Q: What is the target, and where does the binder sit?

A: It is a NIPSNAP family protein from Pseudomonas. The binder, a nanobody, is modelled against a patch of helices and neighbouring strands.

Q: Here is the target sequence: MITCHVRYIIDPYQLDAFERYARAWIPVVTKMGGQHHGYFLPAEGANNVAYCLFSFSSFADYERYRQETAVDPECVRLVEDASELKFIVSYERSFLRPLLG

And the starting nanobody: QVQLQESGGGLVQAGGSLRLSCAASGRTSSIYSMGWFRQAPGKEREFVATVNWRLGIPVYADFVKGRFTLSRDNAKNMVYLQMNSLKPEDTAVYYCGAELDDKRRPGPFGQWYWGQGTQVTVSS

Predicted structure:
């Protein structure tokens, strides 16, 4: 099992756009064989940092998921929206061994 | 920006073989993954086989079932798809695709670039 962690720097003027993007992405990961652990949005502190965690059984399964998103119509639309509106300013992706309860 | 050039498509009888080639040029240092997708008339484009450029490990769609083999020449920025035991169901336009993960672009997914496609037709 491998967990993908993403730290986002988002445009604080576009938090609603990021939230719509994130809500749509959760079921995509599940549809493609992953376990989504959630997005974590600004509440107190920095107003432009969000986190996302999801897991796959292996790196190969994660890579398969990426390839499926390349041609899934909803995923293509979500990525195009993010690219056009630029609500994600930057990101850092890391892969972690999960230690879940 | 990357440009992709496919070759090797054609007409082949069922049970036959074809070898597709794709060469990438331009901003090739930003390639995250590269490989093959296909689209039959009236269907959505689907993943066939790709390789993660850094790890070198290919991944295949389930319908491939060992019939196709992806290989690459990293120095020349080329990928190859050896297609064996072809079936009429494999008839489609085959597209080379590359995902560029340019760190100067926002978002956790890179931009996909596509070739013009090469027709593969498998007759019964």
């Amino acid at each position: 099992m491998i967990t993908c962690h993403v730290r986002y720097i988002i445009d604080p003027y576009q938090l609603d756009a990021f939230e719509r993007y994130a809500r749509a992405w959760i079921p995509v990961v599940t549809k493609m064989g992953g376990q989504h652990h959630g997005y974590f949005l600004p509440a107190e502190g920095a107003n432009n940092v969000a986190y996302c965690l999801f897991s796959f059984s292996s790196f190969a399964d994660y890579e398969r998921y990426r390839q499926e998103t390349a041609v899934d119509p909803e995923c293509v639309r979500l990525v195009e929206d993010a690219s056009e509106l630029k609500f994600i300013v930057s990101y850092e992706r890391s892969f972690l061994r999960p230690l879940l309860g | 920006q990357v440009q992709l050039q496919e070759s090797g498509g054609g007409l082949v009888q069922a049970g036959g073989s074809l070898r597709l080639s794709c060469a990438a040029s331009g901003r090739t240092s930003s390639i995250y993954s590269m490989g093959w997708f296909r689209q039959a008339p009236g269907k959505e484009r689907e993943f066939v086989a790709t390789v993660n450029w850094r790890l070198g490990i290919p991944v295949y769609a389930d319908f491939v079932k060992g019939r196709f083999t992806l290989s690459r020449d990293n120095a020349k920025n080329m990928v190859y798809l050896q297609m064996n035991s072809l079936k009429p169901e494999d008839t489609a336009v085959y597209y080379c695709g590359a995902e560029l993960d340019d760190k100067r672009r926002p978002g956790p997914f890179g931009q996909w670039y596509w070739g013009q496609g090469t027709q593969v037709t498998v007759s019964s």

How should I read what follows?

A: All structures and changes in binding are predictions, not measurements. Each step applies swaps to the current lead, the best nanobody so far. Numbering runs sequentially along each chain, without an antibody scheme.

Q: What does p.Tyr32Gln/p.Gly107Gln/p.Phe109Leu do?

A: It is predicted to diminish binding, so the starting design stays. Originally, Tyr32 in CDR1 hydrogen-bonds to target Glu63. In CDR3, the Gly107 backbone bonds to target Tyr91, and Phe109 rests against target Trp25, Arg66 and Val79. Removing two aromatic rings may cost packing, but the variant cannot be placed reliably.

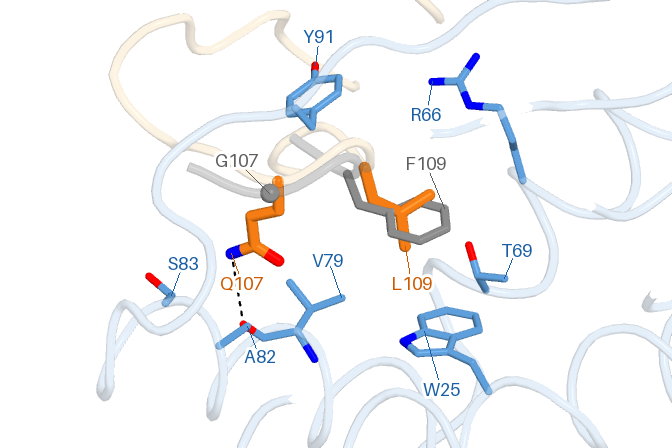
The swaps p.Phe109Leu/p.Gly107Gln near target Trp25, Arg66, Val79 and Tyr91, with old side chains gray, new ones orange and target residues blue. Here and below, any dashes link polar atoms that lie close in one sampled model; a bond that most other predictions lack is treated as absent in the text.

Q: And p.Tyr32Trp/p.Pro106Leu/p.Gly107Tyr?

A: This too is predicted to diminish binding and is dropped. In CDR3, Leu106 reaches target Val89, while Tyr107 meets target Ala82, Ser83 and Ile88. However, hydrogen bonds from binder positions 32 and 105 to target Glu63 and Ser83 disappear, perhaps outweighing the added packing.

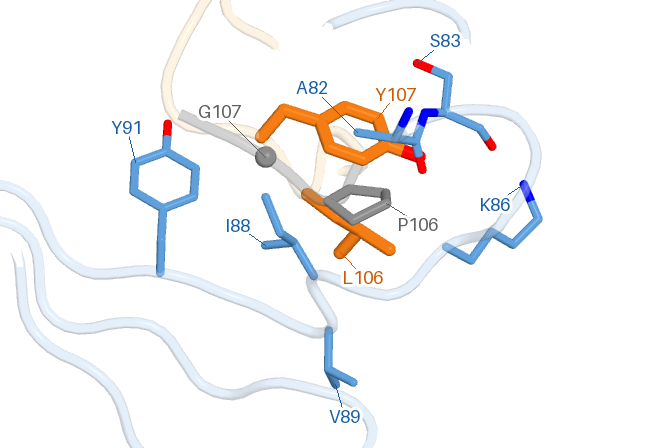
The swaps p.Gly107Tyr/p.Pro106Leu beside target Ala82, Ser83, Ile88 and Val89.

Q: How about p.Glu99Asp/p.Asp101Val/p.Trp112Lys, all in CDR3?

A: Predicted binding diminishes sharply, and the swaps are discarded. In the current lead, Glu99 forms a salt bridge with target Arg66, and Trp112 lies against target Gln67 and Ala70. A shorter acid and a charged replacement for the ring could disturb both, though no dependable pose confirms it.

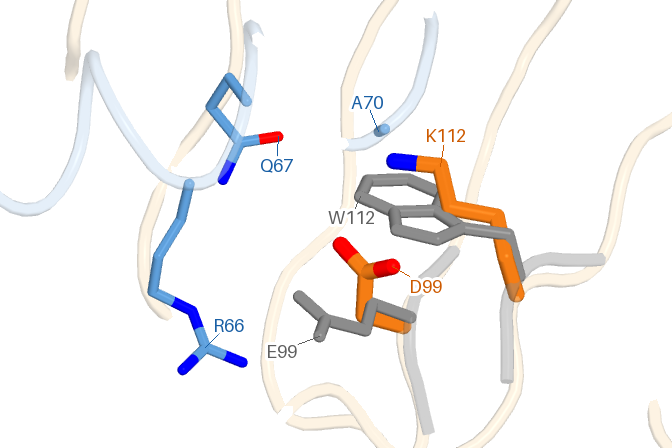
The swaps p.Trp112Lys/p.Glu99Asp laid onto the earlier design's pose, with target Arg66, Gln67 and Ala70.

Q: What comes of p.Gly107Leu/p.Phe109Val?

A: Binding is predicted to be essentially unchanged, so the current lead stands. Leu107 keeps the backbone bond to target Tyr91 and adds packing with Ala82 and Ile88. The smaller Val109 retains target Trp25 but loses Arg66 and Val79. Gain and loss may cancel.

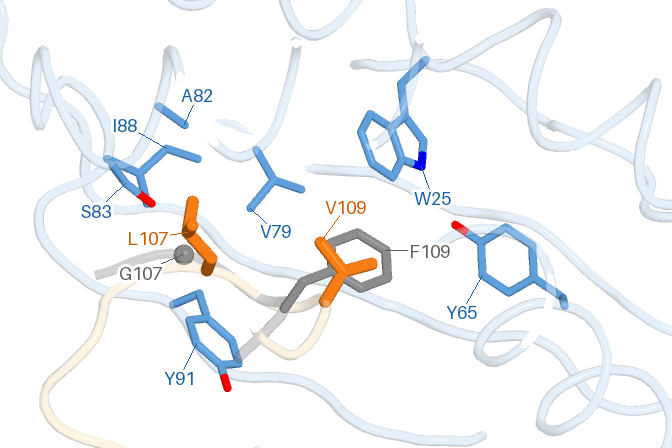
The swaps p.Phe109Val/p.Gly107Leu among target Trp25, Val79, Ala82 and Ile88.

Q: What about p.Leu100Thr/p.Gly107Pro/p.Pro108Gly?

A: This step is predicted to boost binding and becomes the current lead. Pro107 trades a backbone bond for packing against target Val6, Tyr8 and Tyr91. Gly108 bonds through its backbone to target Arg66, where proline bonded to Arg93, and the unchanged Pro106 settles against target Val79 and Ala82. Moving the proline plausibly fits CDR3 to this hydrophobic surface. Thr100 makes no lasting contact, but no swap can be credited alone.

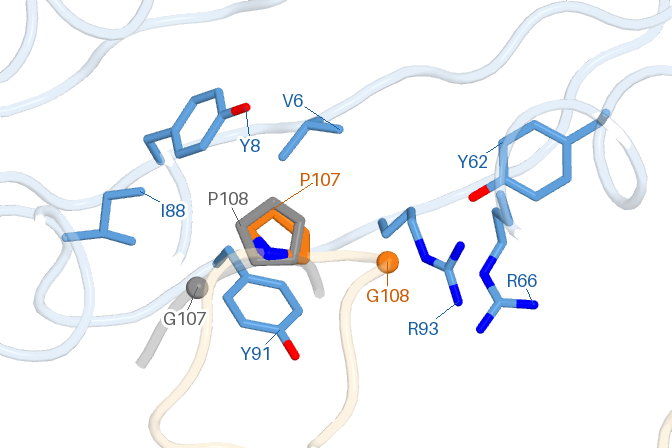
The swaps p.Pro108Gly/p.Gly107Pro with target Val6, Tyr8, Arg66, Tyr91 and Arg93.

Q: From there, what does p.Glu99Asn/p.Pro106Ile/p.Pro107Phe do?

A: It is predicted to diminish binding greatly and is set aside. Neutral Asn99 cannot keep the salt bridge to target Arg66, and both prolines that fitted the target's hydrophobic surface are gone. These are likely costs, although the variant's placement is uncertain.

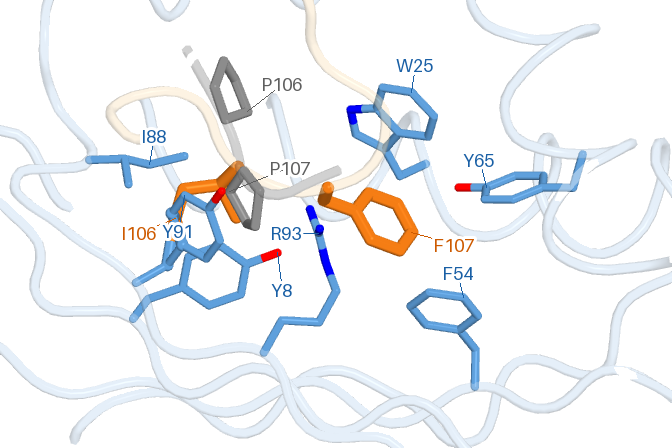
The swaps p.Pro107Phe/p.Pro106Ile near target Tyr8, Trp25, Ile88 and Tyr91.

Q: And p.Arg105Gln/p.Pro107Lys?

A: The pair is predicted to diminish binding, leaving the current lead in place. Arg105 in CDR3 only grazes the target, and Gln105 finds no stable partner. Lys107 leaves target Val6, Tyr8 and Tyr91 for Tyr21, Val79 and Ser83, while binder Pro106 loses packing. A flexible, charged chain may support this loop less well than proline.

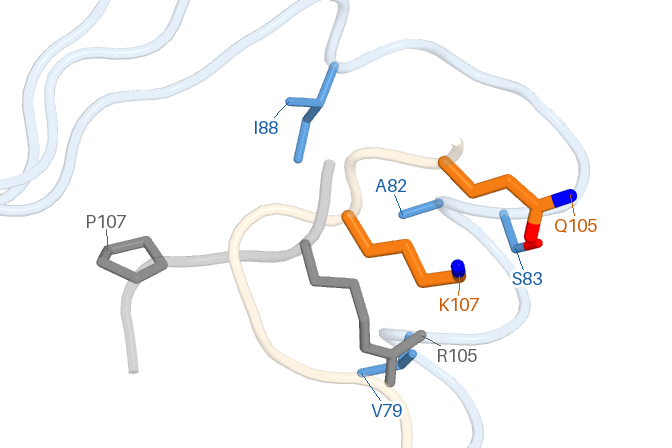
The swaps p.Pro107Lys/p.Arg105Gln by target Val79 and Ser83, with the old binder laid onto the new pose.

Q: How does p.Arg105Tyr/p.Pro107Glu/p.Gly108Pro fare?

A: Diminished binding is predicted, so it is not kept. Tyr105 just brushes target Tyr91, Glu107 hydrogen-bonds to target Tyr21, and the Pro108 backbone bonds to target Arg66 and Arg93. Yet binder Pro106 and Phe109 both lose target Val79, suggesting that the new polar contacts do not repay the lost packing.

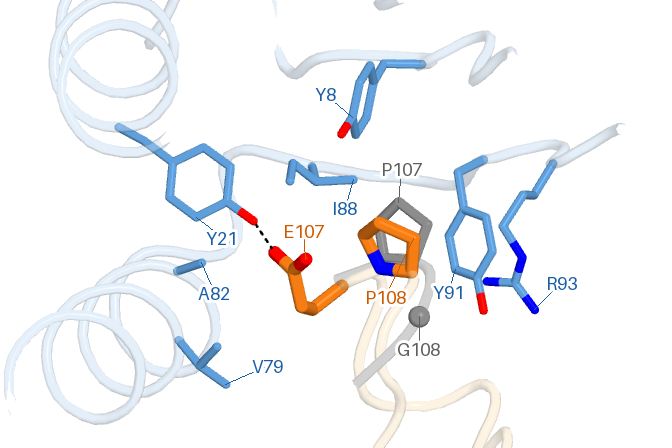
The swaps p.Pro107Glu/p.Gly108Pro beside target Tyr21, Val79, Tyr91 and Arg93.

Q: What happens with p.Arg105Gln/p.Gly108Met/p.Phe109Arg?

A: Binding is predicted to diminish steeply, and the current lead holds. Gln105 has no stable partner, while Met108 meets target Tyr21 and moves its backbone bond to Arg93. Arg109 touches target Ala70 and Val79 but gives up Trp25. Putting a charge among these nonpolar residues is a plausible penalty.

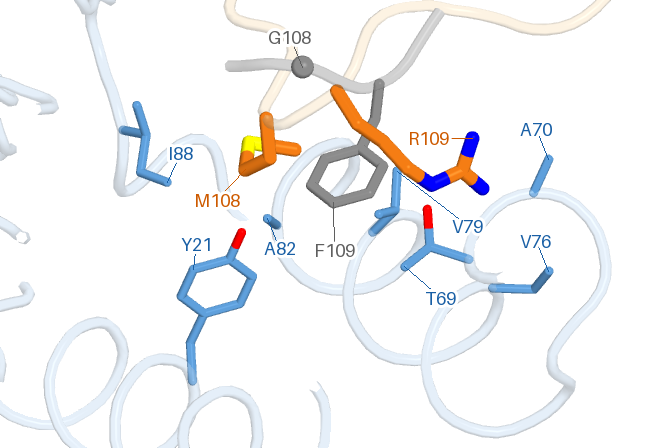
The swaps p.Phe109Arg/p.Gly108Met with target Tyr21, Ala70 and Val79.

Q: And p.Tyr32Phe/p.Glu99Asp?

A: These swaps are predicted to diminish binding and are left behind. Asp99 preserves the salt bridge to target Arg66, while Phe32 leaves that arginine for target Tyr62, Glu63 and Phe95. The nanobody shifts, and its Pro106 and Pro107 lose some packing. The shorter acid might pull it out of position, but either swap could be responsible.

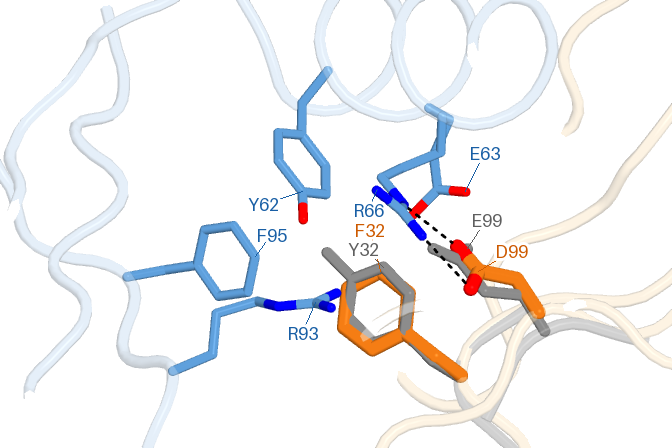
The swaps p.Tyr32Phe/p.Glu99Asp near target Tyr62, Glu63, Arg66 and Phe95, with the old binder laid onto the new pose.

Q: What about p.Pro58Leu/p.Asp101Glu/p.Gln111Arg?

A: Together they are predicted to boost binding, and all are carried forward. Position 58 in CDR2 and positions 101 and 111 in CDR3 lack persistent target contacts before and after, so direct contacts do not explain it. The effect may be indirect: in CDR2, Asn52 gains a hydrogen bond to target Glu63, and Ile57 meets target Ala60.

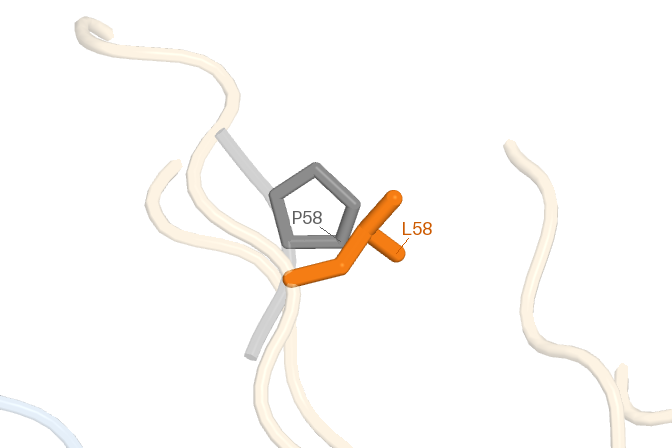
The swap p.Pro58Leu, with no target residue close enough to draw.

Q: What does p.Thr50Ser/p.Thr100Val bring?

A: A boost in binding is predicted, making this the current lead. In CDR2, Ser50 keeps threonine's contact with target Gln67 and adds a hydrogen bond, and binder Ser33 also bonds to that glutamine. Val100, like the threonine before it, has no regular partner. Better polar pairing may explain the gain, even though binder Glu99 now sits near the like charge of target Glu63.

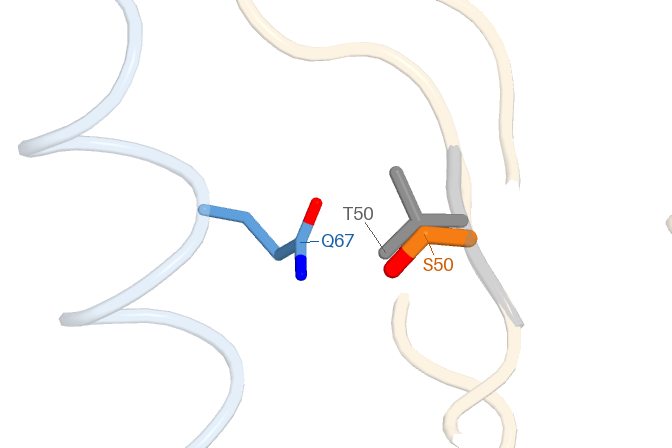
The swap p.Thr50Ser beside target Gln67.

Q: How about p.Arg105Gly/p.Pro106Leu/p.Pro107Phe?

A: It is predicted to diminish binding and is dropped. Gly105 has no stable contact. Leu106 exchanges target Tyr21, Val79, Ala82 and Ile88 for Val89, and Phe107 leaves target Val6, Tyr8 and Tyr91 for Ala82 and Ser83. The pose moves, suggesting that hydrophobic bulk cannot replace the prolines' shape.

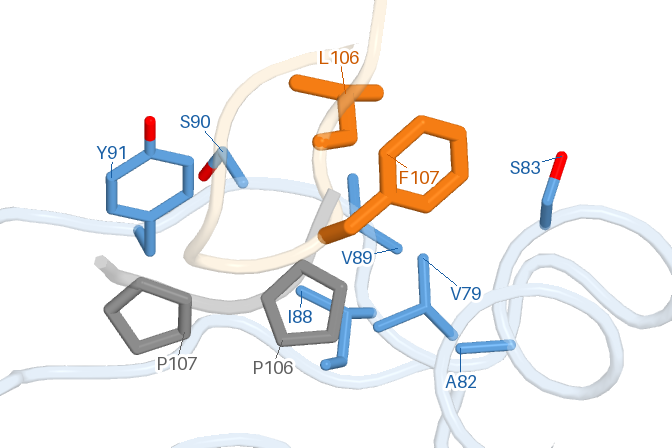
The swaps p.Pro107Phe/p.Pro106Leu by target Ala82, Ser83 and Val89, with the old binder laid onto the new pose.

Q: And p.Tyr32Phe/p.Asn52Gln/p.Leu55Lys?

A: Predicted binding stays about level, so the swaps are not adopted. Phe32 only skims target Arg66, and Gln52 touches target Glu63 without asparagine's hydrogen bond. Position 55 in CDR2 hardly reaches target Phe59 with either side chain. That hydrogen bond seems dispensable in this combination.

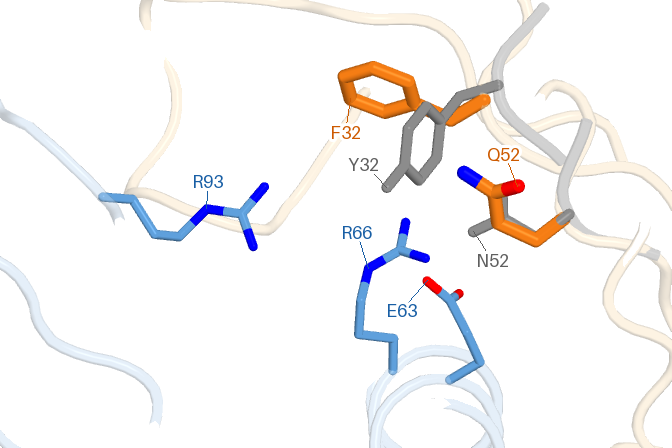
The swaps p.Asn52Gln/p.Tyr32Phe with target Glu63, Arg66 and Arg93.

Q: What follows from p.Val59His/p.Phe109Tyr?

A: This step is predicted to diminish binding severely, and the current lead remains. Val59 in CDR2 normally sits against target Ala60 and Glu63, and Phe109 against target Trp25 and Val79. Both replacements are larger and more polar and may fit poorly, but there is no trustworthy pose to show it.

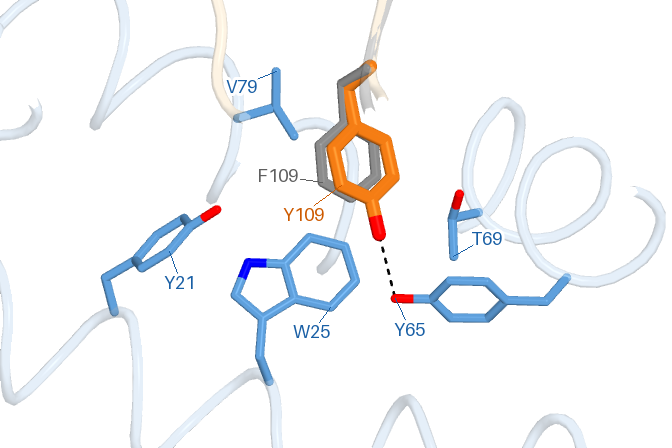
The swap p.Phe109Tyr among target Tyr21, Trp25, Tyr65 and Val79.

Q: What does p.Arg105Tyr/p.Pro107Glu do on this background?

A: It is predicted to diminish binding and is not retained. Tyr105 rests on target Val79, and Glu107 hydrogen-bonds to target Tyr8 and Tyr21. However, proline's packing with target Val6 and Tyr91 goes, as does the bond from binder Ser50 to target Gln67. Taking a carboxylate out of water may cost more than its bonds return.

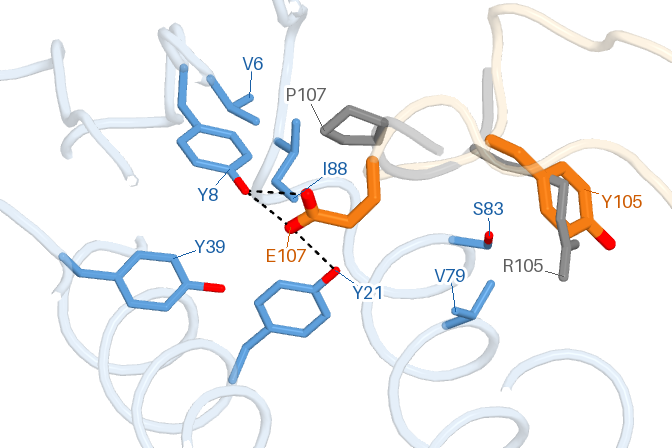
The swaps p.Pro107Glu/p.Arg105Tyr near target Val6, Tyr8, Tyr21 and Val79.

Q: And p.Ser50Pro/p.Arg105Pro/p.Pro106Arg?

A: Greatly diminished binding is predicted, so the current lead stays. Pro50 lacks the hydroxyl for bonding to target Gln67, and Pro105 holds no contact. Arg106 abandons the hydrophobic patch to bond with target Tyr91. The nanobody shifts and its Pro107 loses target Val6 and Tyr8, so both CDR2 and CDR3 may contribute.

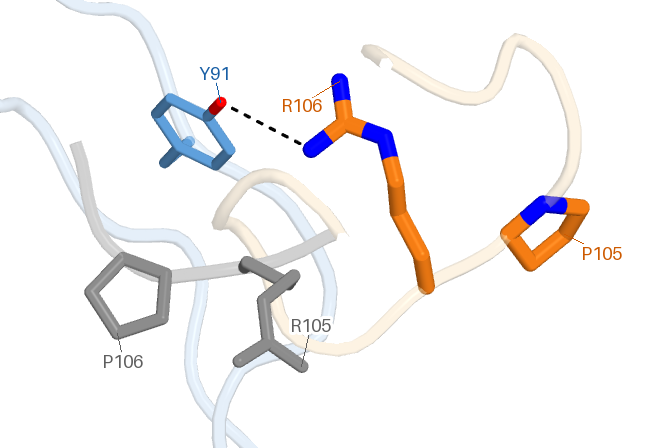
The swaps p.Pro106Arg/p.Arg105Pro beside target Tyr91, with the old binder laid onto the new pose.

Q: How does p.Tyr32Trp/p.Gly108Phe fare?

A: The pair is predicted to boost binding and becomes the current lead. Where tyrosine leaned on target Arg66, Trp32 hydrogen-bonds to target Glu63 and lies against Phe95. Phe108 trades glycine's backbone bond for packing along target Ile88, Val89, Ser90 and Tyr91. The pose shifts, bringing Pro106 to target Lys86, Pro107 to target Ala82 and Ser83, and Phe109 to target Tyr91 and Arg93. Broader aromatic packing probably helps, though Trp32 also appeared in an unfavorable step and neither swap is isolated.

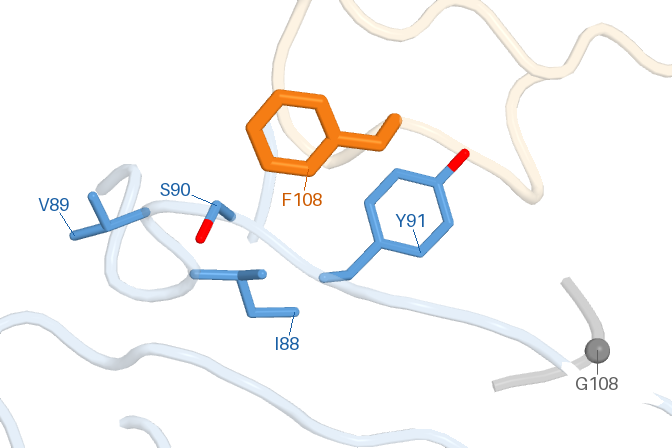
The swap p.Gly108Phe along target Ile88, Val89, Ser90 and Tyr91, with the old binder laid onto the new pose.

Q: Which design is best overall?

A: This one, predicted to bind far better than the start. It carries p.Tyr32Trp/p.Thr50Ser/p.Pro58Leu/p.Leu100Val/p.Asp101Glu/p.Gly107Pro/p.Pro108Phe/p.Gln111Arg.

Its sequence is: QVQLQESGGGLVQAGGSLRLSCAASGRTSSIWSMGWFRQAPGKEREFVASVNWRLGILVYADFVKGRFTLSRDNAKNMVYLQMNSLKPEDTAVYYCGAEVEDKRRPPFFGRWYWGQGTQVTVSS

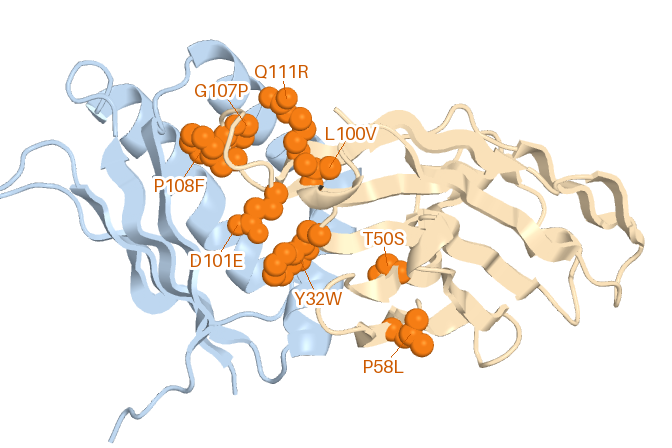
The whole final complex, with the target pale blue, the binder pale orange and side chains that differ from the start as orange spheres.

Q: So what does this target want from a binder?

A: The predictions favor a stiff, hydrophobic CDR3 tip, with prolines at 106 and 107 followed by phenylalanines at 108 and 109 against the target's strand. Around it, they favor acids facing the target's arginines: in the final model, binder Glu99 pairs with Arg66 and binder Glu101 with Arg93.

Along the target's helix, the favored design offers Trp32 to target Glu63, and small polar Ser33 and Ser50 to target Gln67. Framework Phe37, Phe47 and Trp114, with CDR3 Trp112, cover target Gln67, Ala70 and Val71.

The predictions disfavor combinations that replace those prolines, put charge at binder 106, 107 or 109, shorten Glu99, or make Val59, Phe109 or Trp112 more polar. Because the swaps come in groups, these preferences are inferences, but extra hydrogen bonds repeatedly fail to make up for lost CDR3 packing.